The target was a DUF433 domain-containing protein from Streptomyces.

Target sequence: MIEPPIVVHRPLGRGGRHVTALGQDIGVAYSDRDVIEFLRQSGIDESDAEAMVDGDSPEIAWHGAPAHHYGAA

Starting minibinder sequence: SKKLSERGKIYAMYAILQELAAEGIDFRALSLEDLERTVRRLVSSPRVKEIARYFASLRSPGFYRKLFYHNVPDPKVRAVFRRVVEEAQ

All structures and effects on binding described here were computed, not measured.

The first variant, R28->Y/R47->M, underperformed the starting design in silico. Binder R28, in a loop, had hydrogen-bonded to target Q24, and binder R47, in helix 3, to the backbone of target M1. Y28 found no lasting partner, and M47 only grazed target I2. Lost hydrogen bonding was a plausible cause, although the two sites need not have mattered equally. The starting design remained the parent, the best design so far.

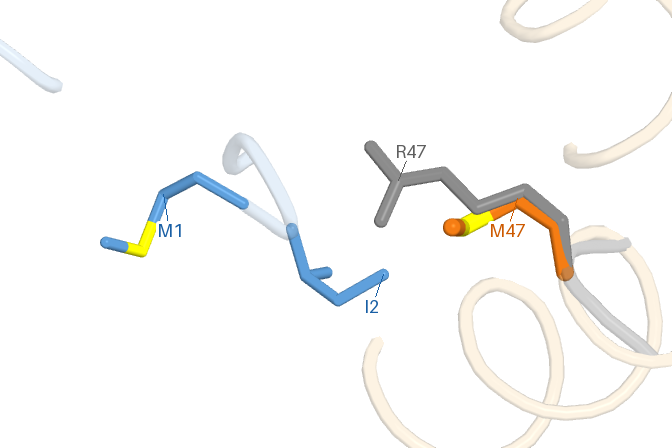
Binder mutation R47->M near target M1 and I2, with the old side chain in gray, the new one in orange and target residues in blue. Each close-up shows one of several predicted models, with close polar atoms joined by dashes; some don't hold up in repeat predictions, and the text doesn't count them.

Y11->A/L58->R underperformed the parent by a wide margin in silico. Binder Y11, in helix 1, had made no persistent contact, whereas L58, in helix 3, had rested against target P5 and E59. The variant could not be placed reliably on the target. Arginine may have been a poor substitute for a nonpolar surface beside proline, or removing the tyrosine may have unsettled the binder's fold.

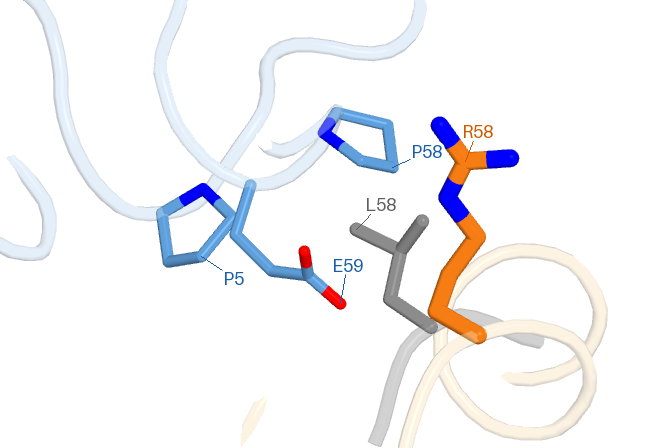
Binder mutation L58->R with target P5, P58 and E59.

With F55->Q/Y64->W, predicted performance fell far below the parent's. Binder F55 in helix 3 and Y64 in helix 4 had both met target P5, and F55 also reached target L22. No dependable binding mode emerged. Glutamine put a polar amide at a hydrophobic site and tryptophan required more room, so either could have disturbed the fit around the proline.

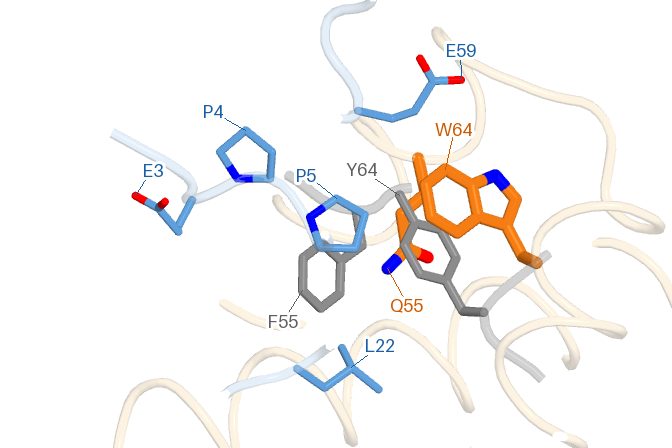
Binder mutations F55->Q/Y64->W with target E3, P4, P5, L22 and E59.

The I51->L/N71->A variant also underperformed severely in silico. In the parent, I51 of helix 3 lay against target I2, and N71 of helix 4 against target Q24. The new complex was too uncertain to interpret. Leucine retained the hydrophobicity but moved the branch point, and alanine removed the amide, which suggested that shape or reach mattered at one or both sites.

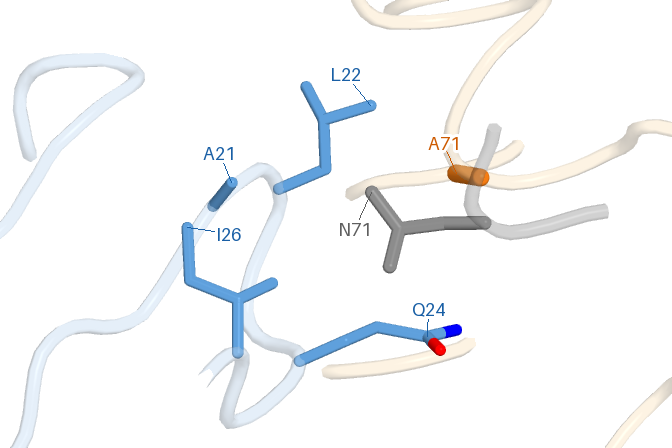
Binder mutation N71->A with target A21, L22, Q24 and I26.

F55->V/L67->I greatly underperformed the parent in silico. Binder F55 had covered target P5 and L22, and binder L67, in helix 4, had nestled among target I6, L22 and I44. Although both replacements were hydrophobic, the variant adopted no convincing position. Valine and isoleucine branch next to the backbone and are less favorable in helices, and they may have filled this nonpolar patch poorly.

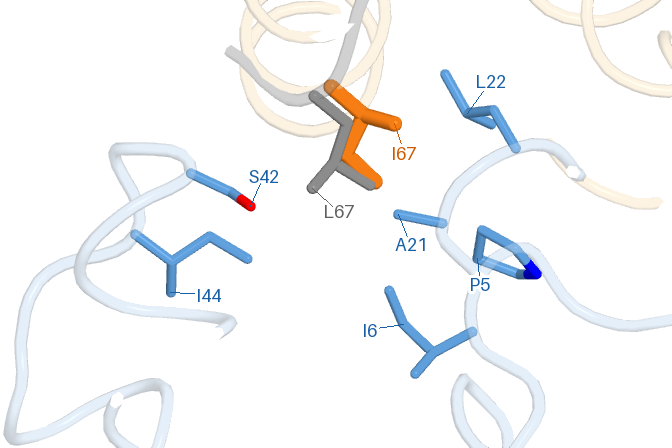
Binder mutation L67->I, overlaid on the parent's pose, with target P5, I6, A21, L22, S42 and I44.

For Y64->M/H70->N, the computed result was again far worse than the parent's. In binder helix 4, M64 still touched target P5, and N70 stayed against target S42, hydrogen-bonding to its backbone in place of the bond from H70 to the backbone of target Q41. Binder R59 lost its packing and salt bridge with target E59, while binder S60 gained a hydrogen bond to E59 and binder F63 reached target P5 and E59. These gains apparently did not compensate for the missing rings or the broken ion pair.

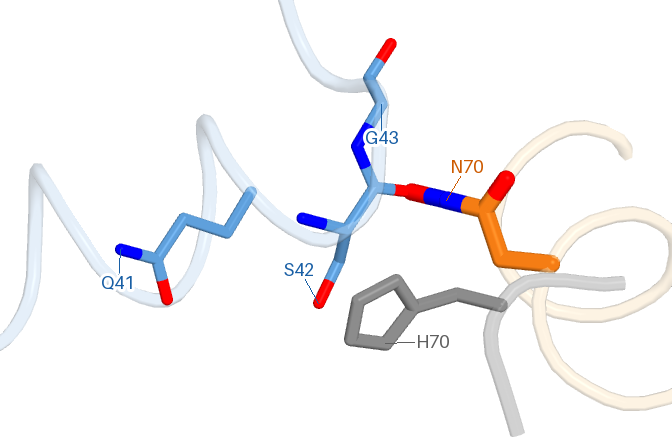
Binder mutation H70->N with target Q41, S42 and G43.

R47->L/R59->D underperformed heavily in silico. Binder R47 had bonded to the backbone of target M1, and loop residue R59 had formed a salt bridge with target E59. The variant's placement was unresolved, but leucine cannot donate a side-chain hydrogen bond, and aspartate would be expected to repel target E59 and the nearby D48.

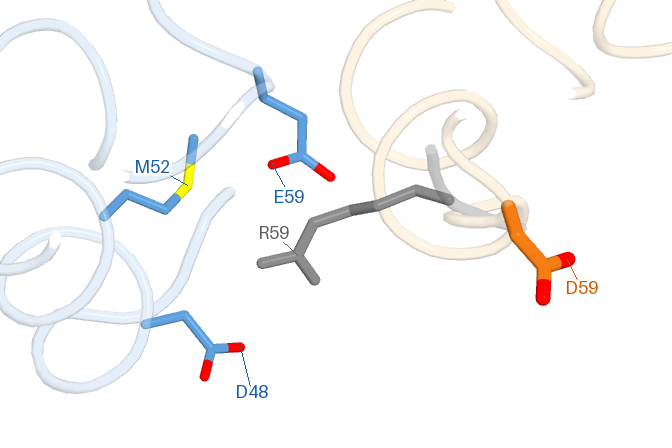
Binder mutation R59->D with target D48, M52 and E59.

The pair E50->D/L67->F ranked far below the parent in silico. Binder E50, in helix 3, had leaned on target I2, and binder L67 had fitted against target I6, L22 and I44. No trustworthy complex was obtained. The larger phenyl ring may have crowded the leucine's site, though the shorter aspartate could also have contributed.

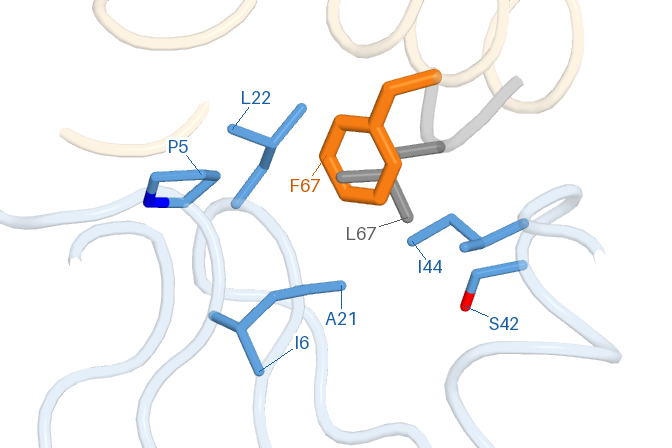
Binder mutation L67->F with target P5, I6, A21, L22, S42 and I44.

E50->P/L67->F likewise underperformed greatly in silico. It altered the same contacts, with target I2 and the patch around target L22, and again gave no clear binding mode. Proline could have distorted binder helix 3. The shared phenylalanine was a suspect in both variants, but each also changed E50, so its effect was not isolated.

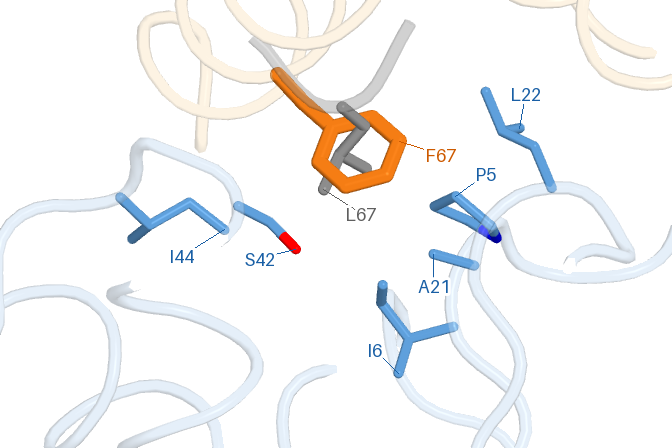
Binder mutation L67->F in the E50->P/L67->F variant, with target P5, I6, A21, L22, S42 and I44.

In silico, R28->T/Y64->V fell far short of the parent. Binder R28 had reached target Q24 with a hydrogen bond, and binder Y64 had lain against target P5. New contacts could not be assigned with confidence. Both replacements were much shorter and may have failed to span the distance to those partners.

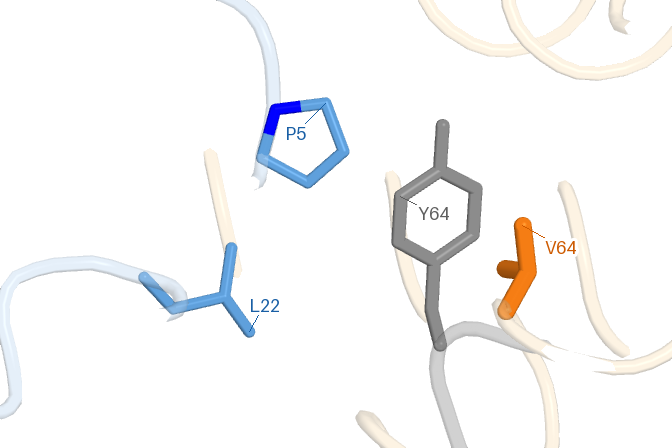
Binder mutation Y64->V with target P5 and L22.

The E50->R/Y54->K variant underperformed sharply in silico. Both positions in binder helix 3 had faced the target's N-terminal stretch, E50 touching I2 and Y54 lying along I2, E3 and P4. The modelled arrangement was unreliable. A flexible lysine probably replaced the broad aromatic surface poorly, and the added positive charge may also have been unfavorable.

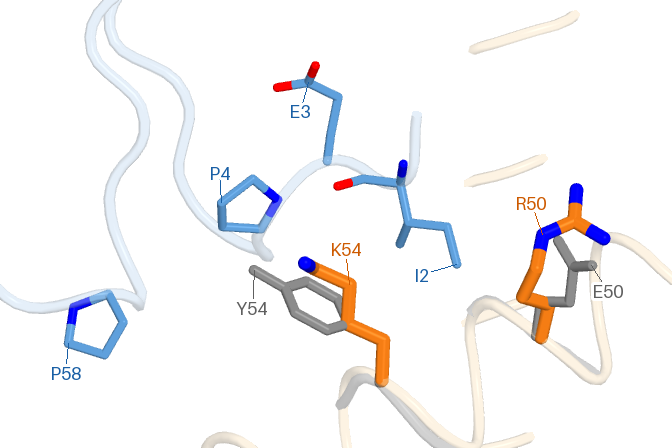
Binder mutations E50->R/Y54->K, overlaid on the parent's pose, with target I2, E3, P4 and P58.

F27->R/H70->Y outperformed the parent in silico. Binder loop residue F27 had only brushed target Q24, whereas R27 hydrogen-bonded to it. In helix 4, Y70 gave up the histidine's bond to the backbone of target Q41 and instead lay across target I26, Q41 and S42. Binder F63 also gained contact with target P5. Wider coverage by the larger ring, the new hydrogen bond, or both may have helped. This variant became the parent.

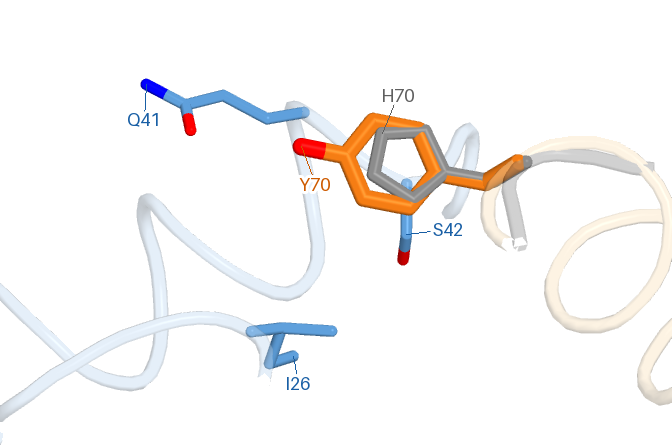
Binder mutation H70->Y with target I26, Q41 and S42.

F55->I/F63->W underperformed the new parent by a large margin in silico. Binder F55 had contacted target P5 and L22, and F63, in helix 4, had sat among target P5, I44 and M52. The variant had no well-defined position on the target. Isoleucine may have lacked the ring's reach, as glutamine and valine might have, while tryptophan may have been too bulky for its site.

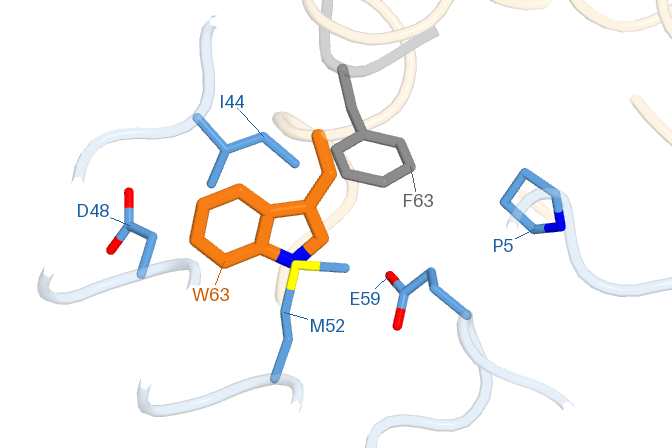
Binder mutation F63->W with target P5, I44, D48, M52 and E59.

Introducing R47->Y/Y54->R caused a large drop in computed performance. The parent's R47 had bonded to the backbone of target M1, and its Y54 had covered target I2, E3 and P4. No reliable contacts could be read from the variant. As with lysine, trading the ring at binder position 54 for a long cationic chain was a plausible, though unisolated, cause.

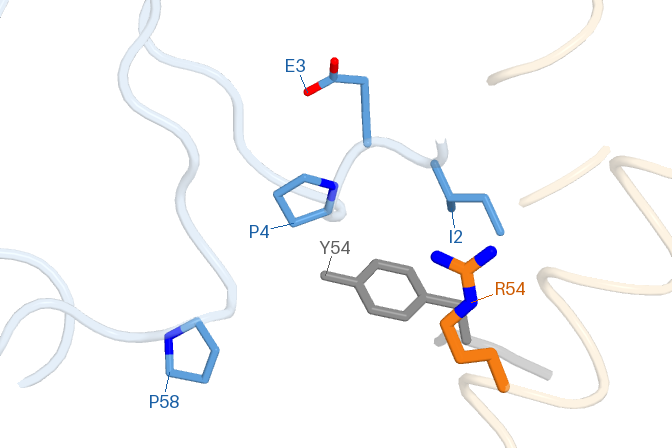
Binder mutation Y54->R, overlaid on the parent's pose, with target I2, E3, P4 and P58.

The Y14->A/R27->F variant outperformed the parent in silico. In binder helix 1, A14 kept the tyrosine's contact with target L22. The restored F27 rested against target Q24 in place of the arginine's hydrogen bond, and binder L67 lost contact with target A21. These contacts did not readily explain the gain, although a small, helix-favoring alanine may have fitted more easily beside L22. Both mutations were carried forward, together with Y70.

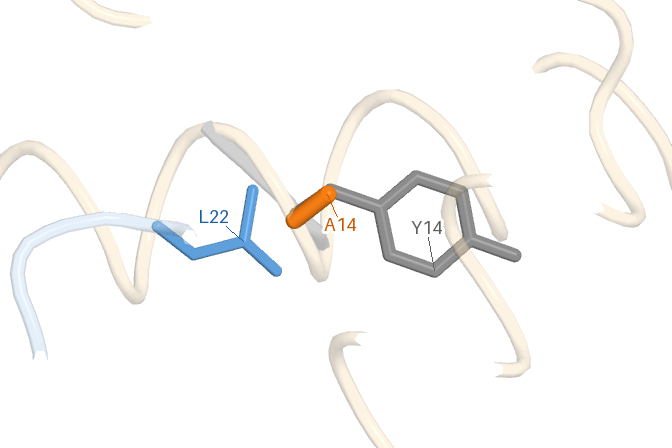
Binder mutation Y14->A with target L22.

R47->P/L58->M performed about as well as the parent in silico. Binder P47 lost the arginine's bond to target M1 and made no stable contact in its place. Binder M58 kept the leucine's contacts with target P58 and E59 and also reached target P5. The two effects may have cancelled, or both may have been small. The parent was retained.

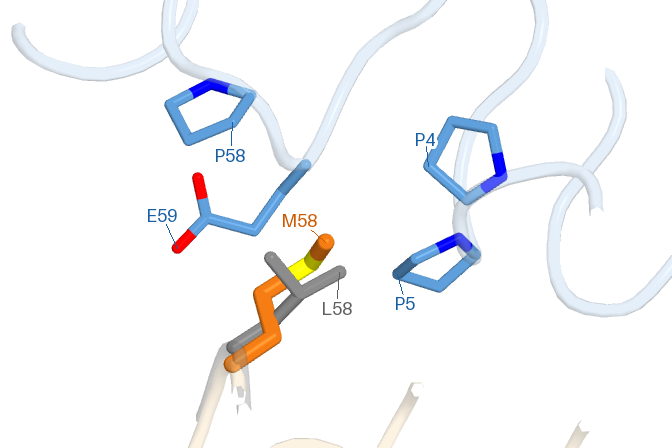
Binder mutation L58->M with target P4, P5, P58 and E59.

The best design overall differed from the starting design by Y14->A/H70->Y, position 27 having returned to phenylalanine. It far outperformed the start in silico, and its interface was predicted with confidence.

Final sequence: SKKLSERGKIYAMAAILQELAAEGIDFRALSLEDLERTVRRLVSSPRVKEIARYFASLRSPGFYRKLFYYNVPDPKVRAVFRRVVEEAQ

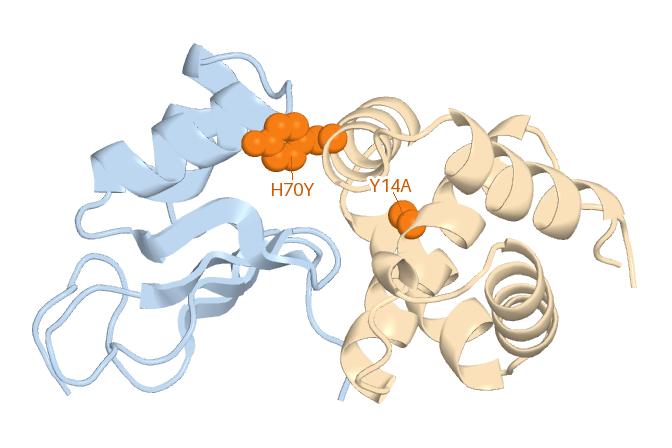
The whole final complex, with the target in pale blue, the binder in pale orange and the side chains changed by Y14->A/H70->Y as orange spheres.

Taken together, the predictions favored a binder that covered the target's nonpolar surface around P5, I6, L22, I44 and M52 with closely fitting side chains: aromatic rings at binder positions 55, 63 and 64 and leucine at 67. They also favored binder Y54 along target I2 to P4, Y70 across target I26, Q41 and S42, and a small A14 beside target L22. Among the polar contacts, binder R59 paired with target D48 and E59, binder R28 and N71 met target Q24, and binder Q18, which was never varied, bonded to the backbone of target E3. The bond from binder R47 to target M1 appeared dispensable, at least alongside L58->M.

Because every variant carried two mutations, these preferences for single positions remained inferences. The predictions disfavored variants that removed the ring at binder position 54, 55 or 64, enlarged 63 or 64 to tryptophan, reshaped L67, put arginine at 58, or placed an acidic residue at 59 opposite the target's carboxylates.